User: The target is a DUF1904 domain-containing protein from Gammaproteobacteria.

Target sequence: MPHIRCRGMQRELVAAISETLVEQLAELTQAPAAHFTIEYIPAEFIATRFGGQAYPFIELFWFDRGQEMQDKAAQLITSVVKATAGNDVDVAIVVQPLARTGYYDNGQHY

Starting antibody Fv: VH: QVQLQESGPGLVKPSETLSLTCTVSGFSLGGATFHWVRQAPGKGLEWLGVILNGHVSIYNTPFTSRLTISVDTSKNQFSLKLSSVTAADTAVYYCARREDGAFAHWGQGTLVTVSS VL: EIVLTQSPDFQSVTPKEKVTITCRASQSLSDHLHWYQQKPDQSPKLLIKHAKELVSGIPSRFSGSGSGTDFTLTINSLEAEDAATYYCQQAKKYPPTFGQGTKLEIK

Structure prediction before any mutation:
């Protein structure tokens, strides 16, 4: 189920990191790689702390695995993005932990 | 074909630091994840830890204060340091690659003996 | 952590017999259970992944079954080369853990 939405990044950057991101997160979570979805979301940033310049803004939706695992996931996503985009790039991540009963697949929740 | 080779001193004194290197060939470390596993003589297998993308480590609970795993991508190597060793740390140490949760590729293993 | 208990610890077996090794988990694993063979002075060798999937190059006399907490490795028509120690390993949660091992010897 993990679903990753990438804003403030070029489509080519999201595509370039996608294989590594899935592999590393699947290792971290012990979940099958086939359960991961990555979306590129085009967005215009109107005002930012960088004078209106866009920056990587990533949302992770997943079943709640506790704070320690959440911290590791955020750190891992950050490291994968910086490895390709450069270490000077600021990366923001919002984690949205879901209960299994809050996710429906073809009308049935987990 | 993935190949893994452990290297390091075979003898370490008590209270010192055990230091091992795993050299990987057959692909780049950039997107791959490798683990350390050990086996005391005549005993079962014990997972030690992993480092993900060079930055995020997960260590087995008994080792969290003593274990450091690191990566050198320019040399296709990853390393293990275990501090304050005792005779209980005498074991064969393996590096292994995990695929879909299973350890599909293993090094030959290296015996480290902790003795005065 | 998830504890895996294998049975038996040791078994002396006759060639061509069917051998069954069990692995019981302290928590449900679904199918996140793998089997390894280790011969003396060798590294472990993956035999079965995800409880039931035979790894390429492994003889078809090996099979796996089970789900949840109870898993079985079966060797149909044991061969002399199958004398080894067998381990189960769970991949459901960190830390990955192994069973204590089952040693098979040929009579």
């Amino acid at each position: 189920m993990p679903h990753i939405r990438c804003r403030g990044m070029q489509r080519e950057l999201v595509a370039a990191i996608s294989e590594t991101l899935v592999e590393q997160l699947a290792e971290l979570t012990q979940a099958p790689a086939a359960h991961f979805t990555i979306e590129y979301i085009p967005a215009e940033f109107i005002a930012t702390r960088f004078g209106g310049q866009a920056y990587p803004f990533i949302e992770l939706f997943w079943f709640d695995r506790g704070q320690e695992m959440q911290d590791k996931a955020a750190q891992l996503i950050t490291s994968v993005v910086k490895a390709t985009a450069g270490n000077d790039v600021d990366v923001a991540i919002v984690v949205q932990p879901l209960a299994r009963t809050g996710y429906y697949d073809n009308g049935q929740h987990y | 074909q993935v190949q893994l080779q452990e290297s390091g001193p075979g003898l370490v004194k008590p209270s010192e630091t055990l230091s091992l290197t795993c050299t990987v060939s057959g692909f780049s470390l950039g997107g791959a994840t490798f683990h350390w596993v050990r086996q005391a003589p005549g005993k079962g297998l014990e997972w030690l830890g992993v480092i993900l993308n060079g930055h995020v480590s997960i260590y087995n609970t008994p080792f969290t204060s003593r274990l450091t795993i690191s990566v050198d991508t320019s040399k296709n190597q990853f390393s293990l340091k275990l501090s304050s060793v005792t005779a209980a740390d005498t074991a064969v140490y393996y590096c292994a690659r995990r695929e879909d949760g299973a350890f599909a590729h293993w090094g030959q293993g290296t015996l480290v003996t902790v003795s005065s | 952590e998830i504890v895996l208990t294998q049975s038996p610890d040791f078994q002396s077996v006759t060639p061509k017999e069917k051998v069954t090794i069990t692995c019981r988990a302290s928590q449900s694993l679904s199918d996140h259970l793998h089997w390894y063979q280790q011969k003396p002075d060798q590294s472990p060798k993956l035999l079965i992944k995800h409880a039931k999937e035979l790894v390429s190059g492994i003889p078809s006399r090996f099979s796996g079954s089970g789900s949840g907490t109870d898993f079985t490795l079966t060797i149909n028509s044991l061969e002399a080369e199958d004398a080894a120690t067998y381990y189960c390993q769970q991949a459901k949660k960190y830390p990955p853990t192994f069973g204590q091992g089952t040693k098979l010897e040929i009579k």

Model: All structures and binding effects here are predictions drawn from computer-modelled interfaces, not measurements.

User: Numbering each chain sequentially, with H: and L: marking the antibody's heavy and light chains, what does leucine in place of H:Gly101 do?

Model: The design is a better predicted binder and becomes the running best. Glycine, in CDR-H3, has no steady target contact, whereas leucine rests against the target's Gln30. That added packing seems to outweigh the loss of a backbone hydrogen bond from H:Gly31 to target Gln24.

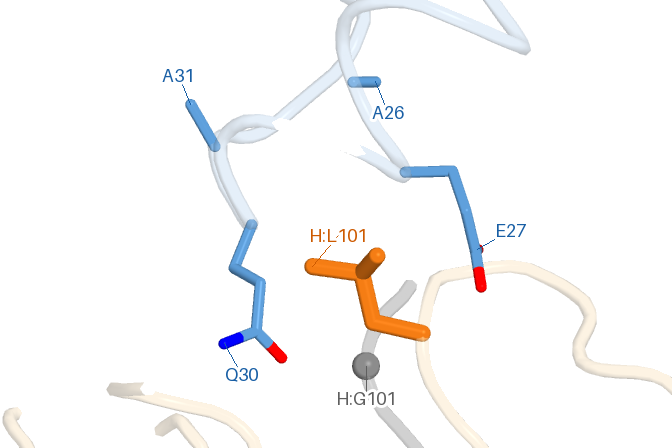
Leucine (orange) in place of H:Gly101 (gray), with target Ala26, Glu27, Gln30 and Ala31 in blue. Each close-up shows one of several predicted models, with close polar atoms joined by dashes; the text goes by what most predictions agree on, which may be fewer bonds.

User: What about valine in place of H:Leu101?

Model: It ranks worse, so leucine stays. Valine still touches target Gln30, and H:Arg98 gains packing there, so the contacts alone do not explain the drop. Leucine's longer reach may give a closer fit.

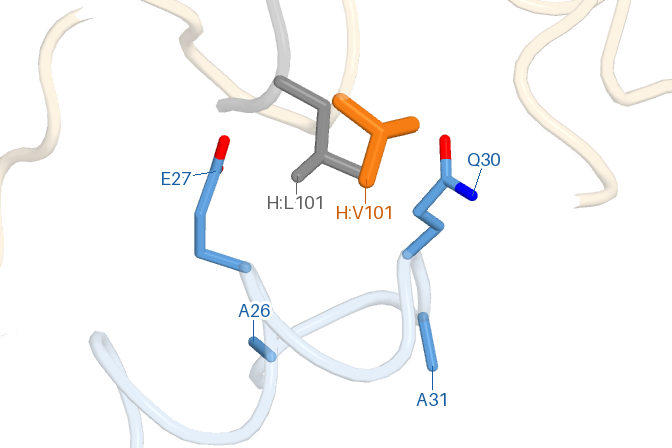
Valine in place of H:Leu101, with target Glu27, Gln30 and Ala31.

User: Suppose we put serine in place of H:Gly30, asparagine in place of H:Thr33 and valine in place of H:Leu52.

Model: The modelled interface deteriorates, and the changes are dropped. In CDR-H1, serine makes no lasting contact, like the glycine, while asparagine keeps threonine's packing against target Glu27 but lacks its hydrogen bond to Gln24. In CDR-H2, valine keeps target Leu76 and picks up Gln24 but loses Glu27 and Leu28. Neighbouring contacts also shift, and no single change can be blamed.

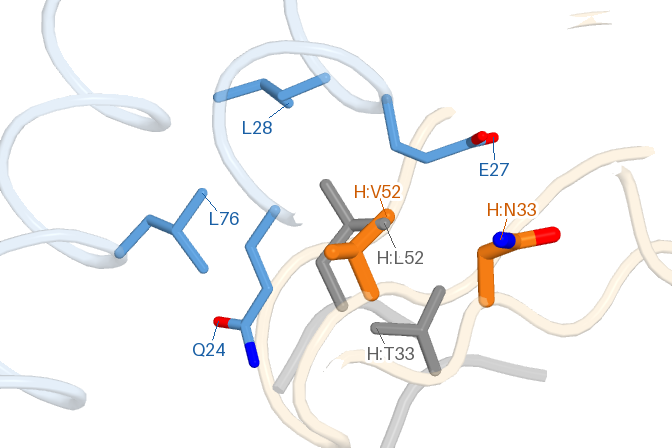
Valine in place of H:Leu52 and asparagine in place of H:Thr33, with target Gln24, Glu27, Leu28 and Leu76.

User: How does lysine in place of H:Arg98 fare?

Model: This design is expected to be a weaker binder, so arginine remains. From CDR-H3, arginine lies against target Glu27, forms a salt bridge with it and hydrogen-bonds to Gln30. Lysine keeps only the packing, and new contacts from H:Leu101 and L:Tyr94 do not compensate. Charge alone appears insufficient, probably because arginine's broad guanidinium group can span partners that lysine's amine cannot.

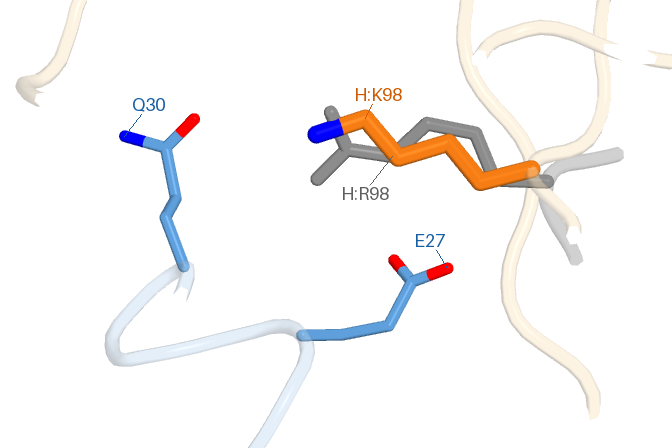
Lysine in place of H:Arg98, with target Glu27 and Gln30.

User: And serine in place of H:Leu101?

Model: Serine gives a poorer predicted binder and is not kept. Leucine's contact with target Gln30 disappears, although H:Gly31 regains its backbone hydrogen bond to Gln24. Together with glycine and valine, this suggests that the position favors a longer nonpolar side chain.

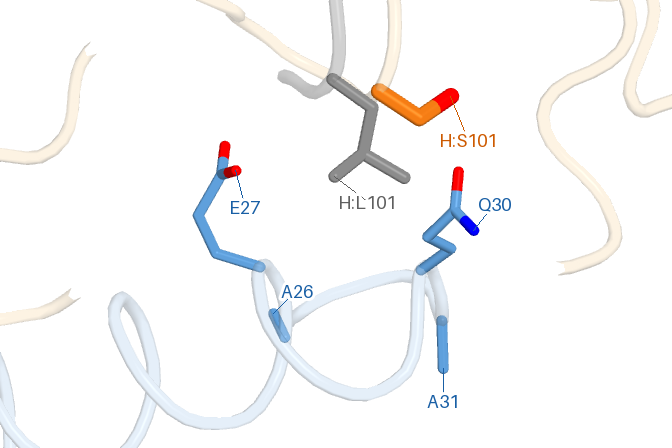
Serine in place of H:Leu101, with target Glu27, Gln30 and Ala31.

User: What happens with phenylalanine in place of H:Asn53?

Model: The modelled interface improves, making this the running best. Asparagine, in CDR-H2, touches target Gln24, bonds to it through the backbone and hydrogen-bonds to Ser79. Phenylalanine preserves the Gln24 interactions and trades the Ser79 bond for packing across Thr20, Ser79, Val80 and Ala83. Its ring plausibly covers a partly nonpolar helical surface that asparagine leaves open. Elsewhere, H:Ile58 reaches target Met69 and H:Leu101 reaches Ala31, while H:His55 leaves Ser79.

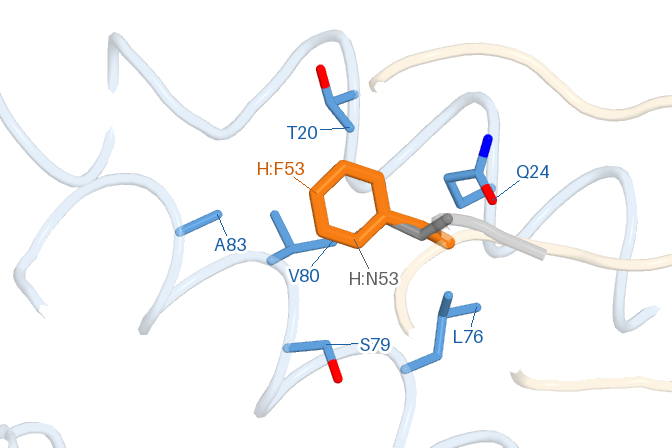
Phenylalanine in place of H:Asn53, with target Thr20, Gln24, Ser79, Val80 and Ala83.

User: What does tryptophan in place of L:Tyr94 do?

Model: It ranks about the same, leaving the running best unchanged. Either ring at this CDR-L3 position sits against target Leu28, Gln30 and Met69. The hydrogen bond to the target backbone moves from Glu27 to Leu28, and H:Leu52 loses touch with Leu76, in what looks like an even exchange.

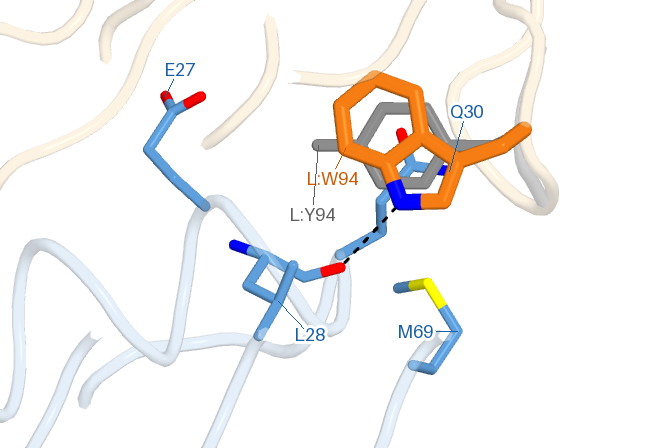
Tryptophan in place of L:Tyr94, with target Glu27, Leu28, Gln30 and Met69.

User: Consider leucine in place of H:Ala32, with tyrosine in place of both H:His35 and H:Arg98.

Model: That is a far poorer predicted binder and is set aside. Position 32 has no steady contact either way. The tyrosines only graze the target, forfeiting histidine's hydrogen bond to Glu27 and arginine's salt bridge and Gln30 bond. H:Leu52 also leaves Glu27, and L:Lys93 loses a backbone hydrogen bond to Gln30. Depriving the acidic Glu27 of its polar partners is a likely cause, though the changes are not separated.

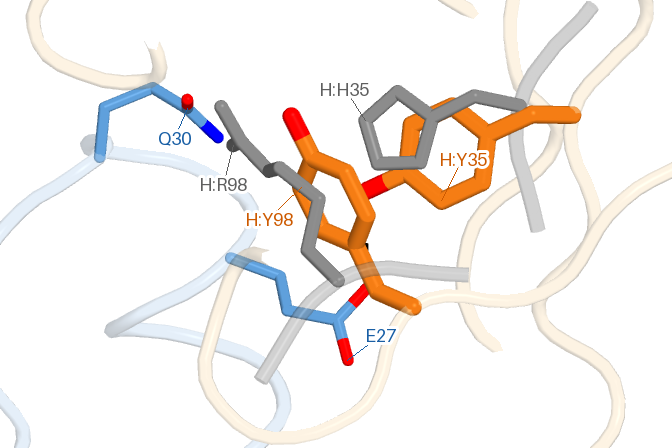
Tyrosines in place of H:Arg98 and H:His35, with target Glu27 and Gln30.

User: How about phenylalanine in place of H:Leu52?

Model: Predicted binding is essentially unchanged, and the running best stands. The ring keeps leucine's contacts with target Glu27 and Leu28 but misses Leu76. H:Gly31 recovers its bond to target Gln24, perhaps offsetting packing lost between H:Phe53 and Thr20 and between H:Ile58 and Leu28.

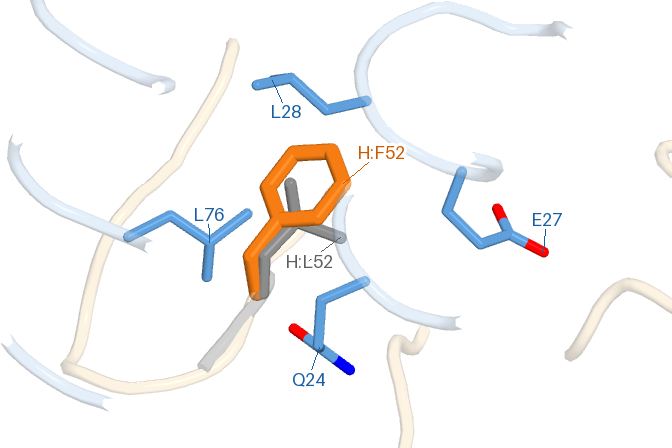
Phenylalanine in place of H:Leu52, with target Gln24, Glu27, Leu28 and Leu76.

User: What comes of threonine in place of H:Ala32, arginine in place of H:His35 and phenylalanine in place of H:Ile58?

Model: The design ranks far worse and is discarded. Beforehand, alanine has no steady contact, histidine hydrogen-bonds to target Glu27, and isoleucine, in CDR-H2, lies against Leu28, Met69 and Lys72. The variant cannot be placed reliably on the target, so its contacts offer no explanation.

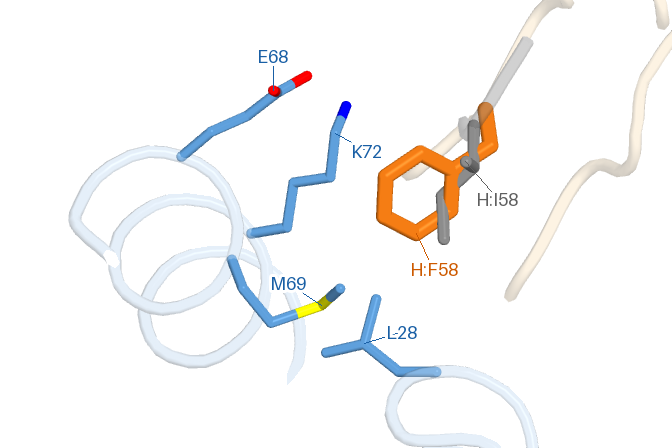
Phenylalanine in place of H:Ile58, with target Leu28, Glu68, Met69 and Lys72.

User: And histidine in place of H:Arg98, leucine in place of L:Ala91 and tyrosine in place of L:Lys92?

Model: It is expected to be a much weaker binder, so nothing carries forward. The original CDR-L3 residues merely brush target Gln30, while arginine bonds to both Glu27 and Gln30. Losing arginine may contribute, as the lysine design suggests, but the new binding arrangement is too uncertain to tell.

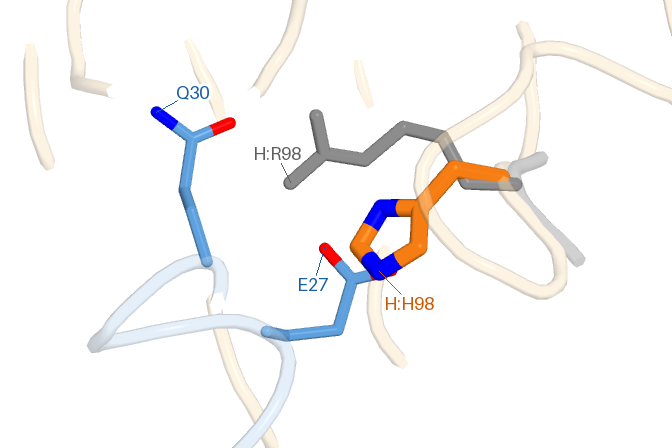
Histidine in place of H:Arg98, overlaid on the earlier design's pose, with target Glu27 and Gln30.

User: What is the effect of isoleucine in place of H:Thr33?

Model: The design ranks about level with the running best and does not replace it. Isoleucine has no hydroxyl, so threonine's hydrogen bond to target Gln24 gives way to packing, while the Glu27 contact persists. H:Gly31 gains its backbone bond to Gln24, but H:Phe53, H:Ile58 and H:Arg98 each shed some packing. The hydroxyl appears dispensable when other contacts stand in.

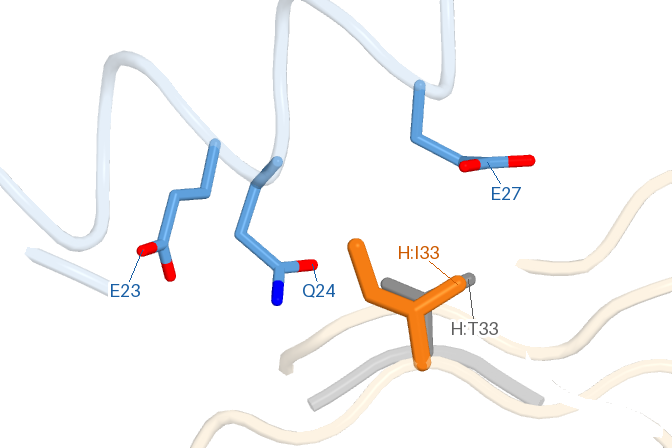
Isoleucine in place of H:Thr33, with target Glu23, Gln24 and Glu27.

User: Take asparagine in place of H:Ala32, with threonine in place of both H:Leu101 and L:Tyr94.

Model: The modelled interface deteriorates sharply, and the running best holds. Alanine has no steady contact to lose, but leucine covers target Gln30 and Ala31, and tyrosine engages Glu27, Leu28, Gln30 and Met69. Short threonines might leave that patch bare, although there is no dependable model of the complex to confirm it.

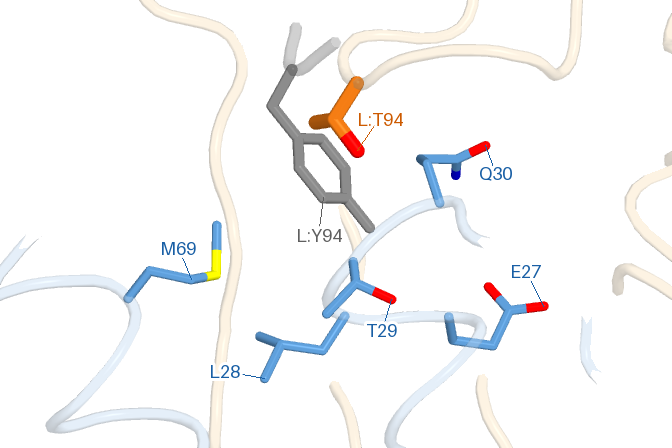
Threonine in place of L:Tyr94, with target Glu27, Leu28, Gln30 and Met69.

User: What about isoleucine in place of H:Thr33, phenylalanine in place of H:Leu52 and tryptophan in place of L:Tyr94?

Model: This design is expected to be a stronger binder and becomes the running best. Isoleucine packs against target Gln24, where threonine hydrogen-bonds, and keeps Glu27. Phenylalanine retains leucine's contacts with Glu27, Leu28 and Leu76. Tryptophan preserves tyrosine's packing and shifts its hydrogen bond to the Leu28 backbone. H:Gly31 regains its bond to Gln24, while H:Phe53 loses Thr20 and H:Ile58 loses Leu28.

Each change is about neutral alone, so the gain belongs to the combination. The bulkier side chains may fit together more snugly around target Glu27 and Leu28, though the contacts do not establish this.

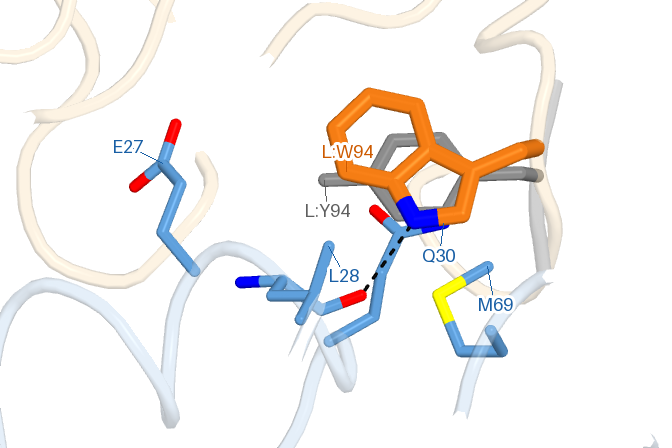
Tryptophan in place of L:Tyr94, with target Glu27, Leu28, Gln30 and Met69.

User: Suppose we put valine in place of H:Ile33, proline in place of H:Phe53 and glutamate in place of H:Ser57.

Model: The result is a poorer predicted binder and is not adopted. Valine keeps target Glu27 but loses Gln24. Proline touches only Gln24, giving up the backbone bond there and the ring's packing against Ser79, Val80 and Ala83. Glutamate maintains serine's backbone bond to target Lys72, and H:Gly54 gains one to Ser79. Reduced packing is a plausible cause, but each change's share is unknown.

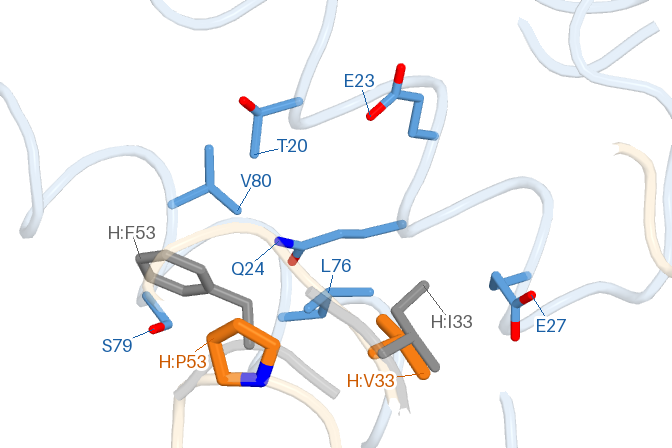
Proline in place of H:Phe53 and valine in place of H:Ile33, with target Gln24, Glu27, Ser79 and Val80.

User: How does proline in place of H:Gly31 compare?

Model: It is a comparable predicted binder, so glycine stays. Either residue at this CDR-H1 position makes a backbone hydrogen bond to target Gln24, which may be why the side chain matters little.

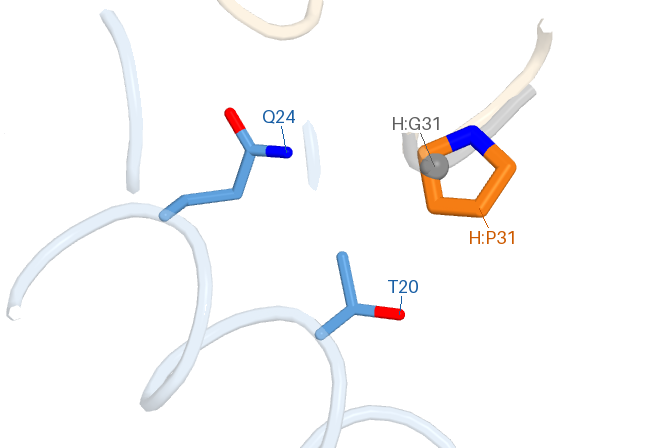
Proline in place of H:Gly31, with target Thr20 and Gln24.

User: What happens with histidine in place of H:Phe52, serine in place of H:Phe53 and threonine in place of H:Gly54?

Model: It ranks far worse, and the running best is retained. The phenylalanines cover target Gln24, Glu27, Leu28, Leu76, Ser79, Val80 and Ala83, while glycine just skims Ser79. Smaller polar replacements for the rings probably suit that surface poorly, but the variant has no trustworthy predicted placement to check this against.

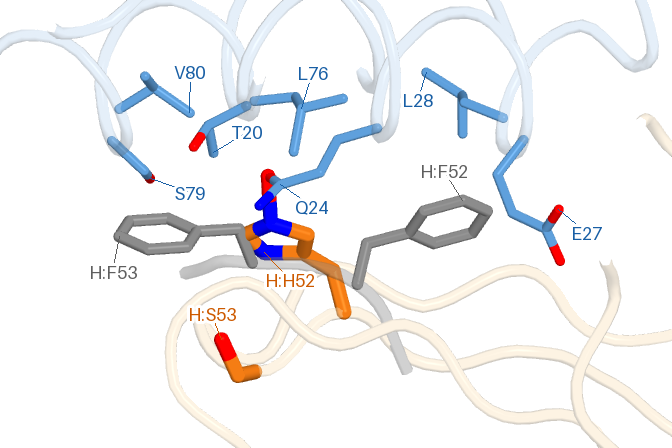
Histidine in place of H:Phe52 and serine in place of H:Phe53, with target Gln24, Glu27, Leu28, Leu76 and Val80.

User: Which design is best overall, and what does this target want from a binder?

Model: The best design is: VH: QVQLQESGPGLVKPSETLSLTCTVSGFSLGGAIFHWVRQAPGKGLEWLGVIFFGHVSIYNTPFTSRLTISVDTSKNQFSLKLSSVTAADTAVYYCARREDLAFAHWGQGTLVTVSS VL: EIVLTQSPDFQSVTPKEKVTITCRASQSLSDHLHWYQQKPDQSPKLLIKHAKELVSGIPSRFSGSGSGTDFTLTINSLEAEDAATYYCQQAKKWPPTFGQGTKLEIK

It carries H:Ile33, H:Phe52, H:Phe53, H:Leu101 and L:Trp94, ranks far better than the start and has a confidently predicted interface.

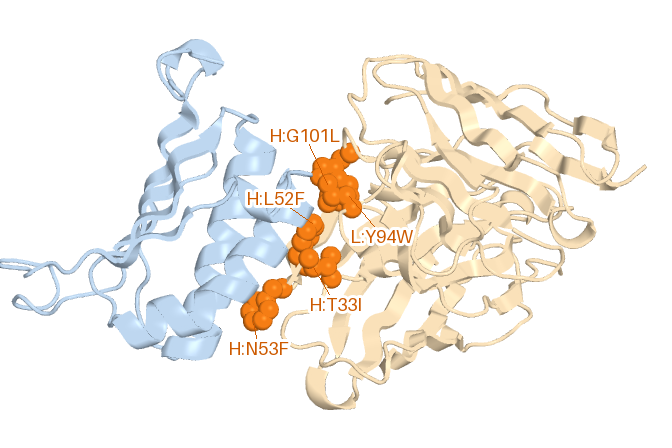
The whole final complex, with the target pale blue, the binder pale orange and side chains that differ from the start as orange spheres.

The predictions favor a polar anchor surrounded by bulky, largely nonpolar side chains. H:Arg98 pairs with target Glu27 and hydrogen-bonds to Gln30, while H:His35 also bonds to Glu27. Around them, the models prefer phenylalanine at H:53 against target Gln24, Ser79, Val80 and Ala83, and leucine at H:101 against the loop residues Gln30 and Ala31. Isoleucine at H:33, phenylalanine at H:52 and tryptophan at L:94 help as a set, so individually neutral changes can be worth combining. H:Val56, H:Ser57 and H:Ile58 add packing and a backbone bond around target Lys72.

The predictions argue against replacing H:Arg98, even with lysine, and against shortening H:Leu101. They also disfavor designs that replace H:His35 or put small residues at H:52, H:53 or L:94, although that evidence comes only from changes made in groups.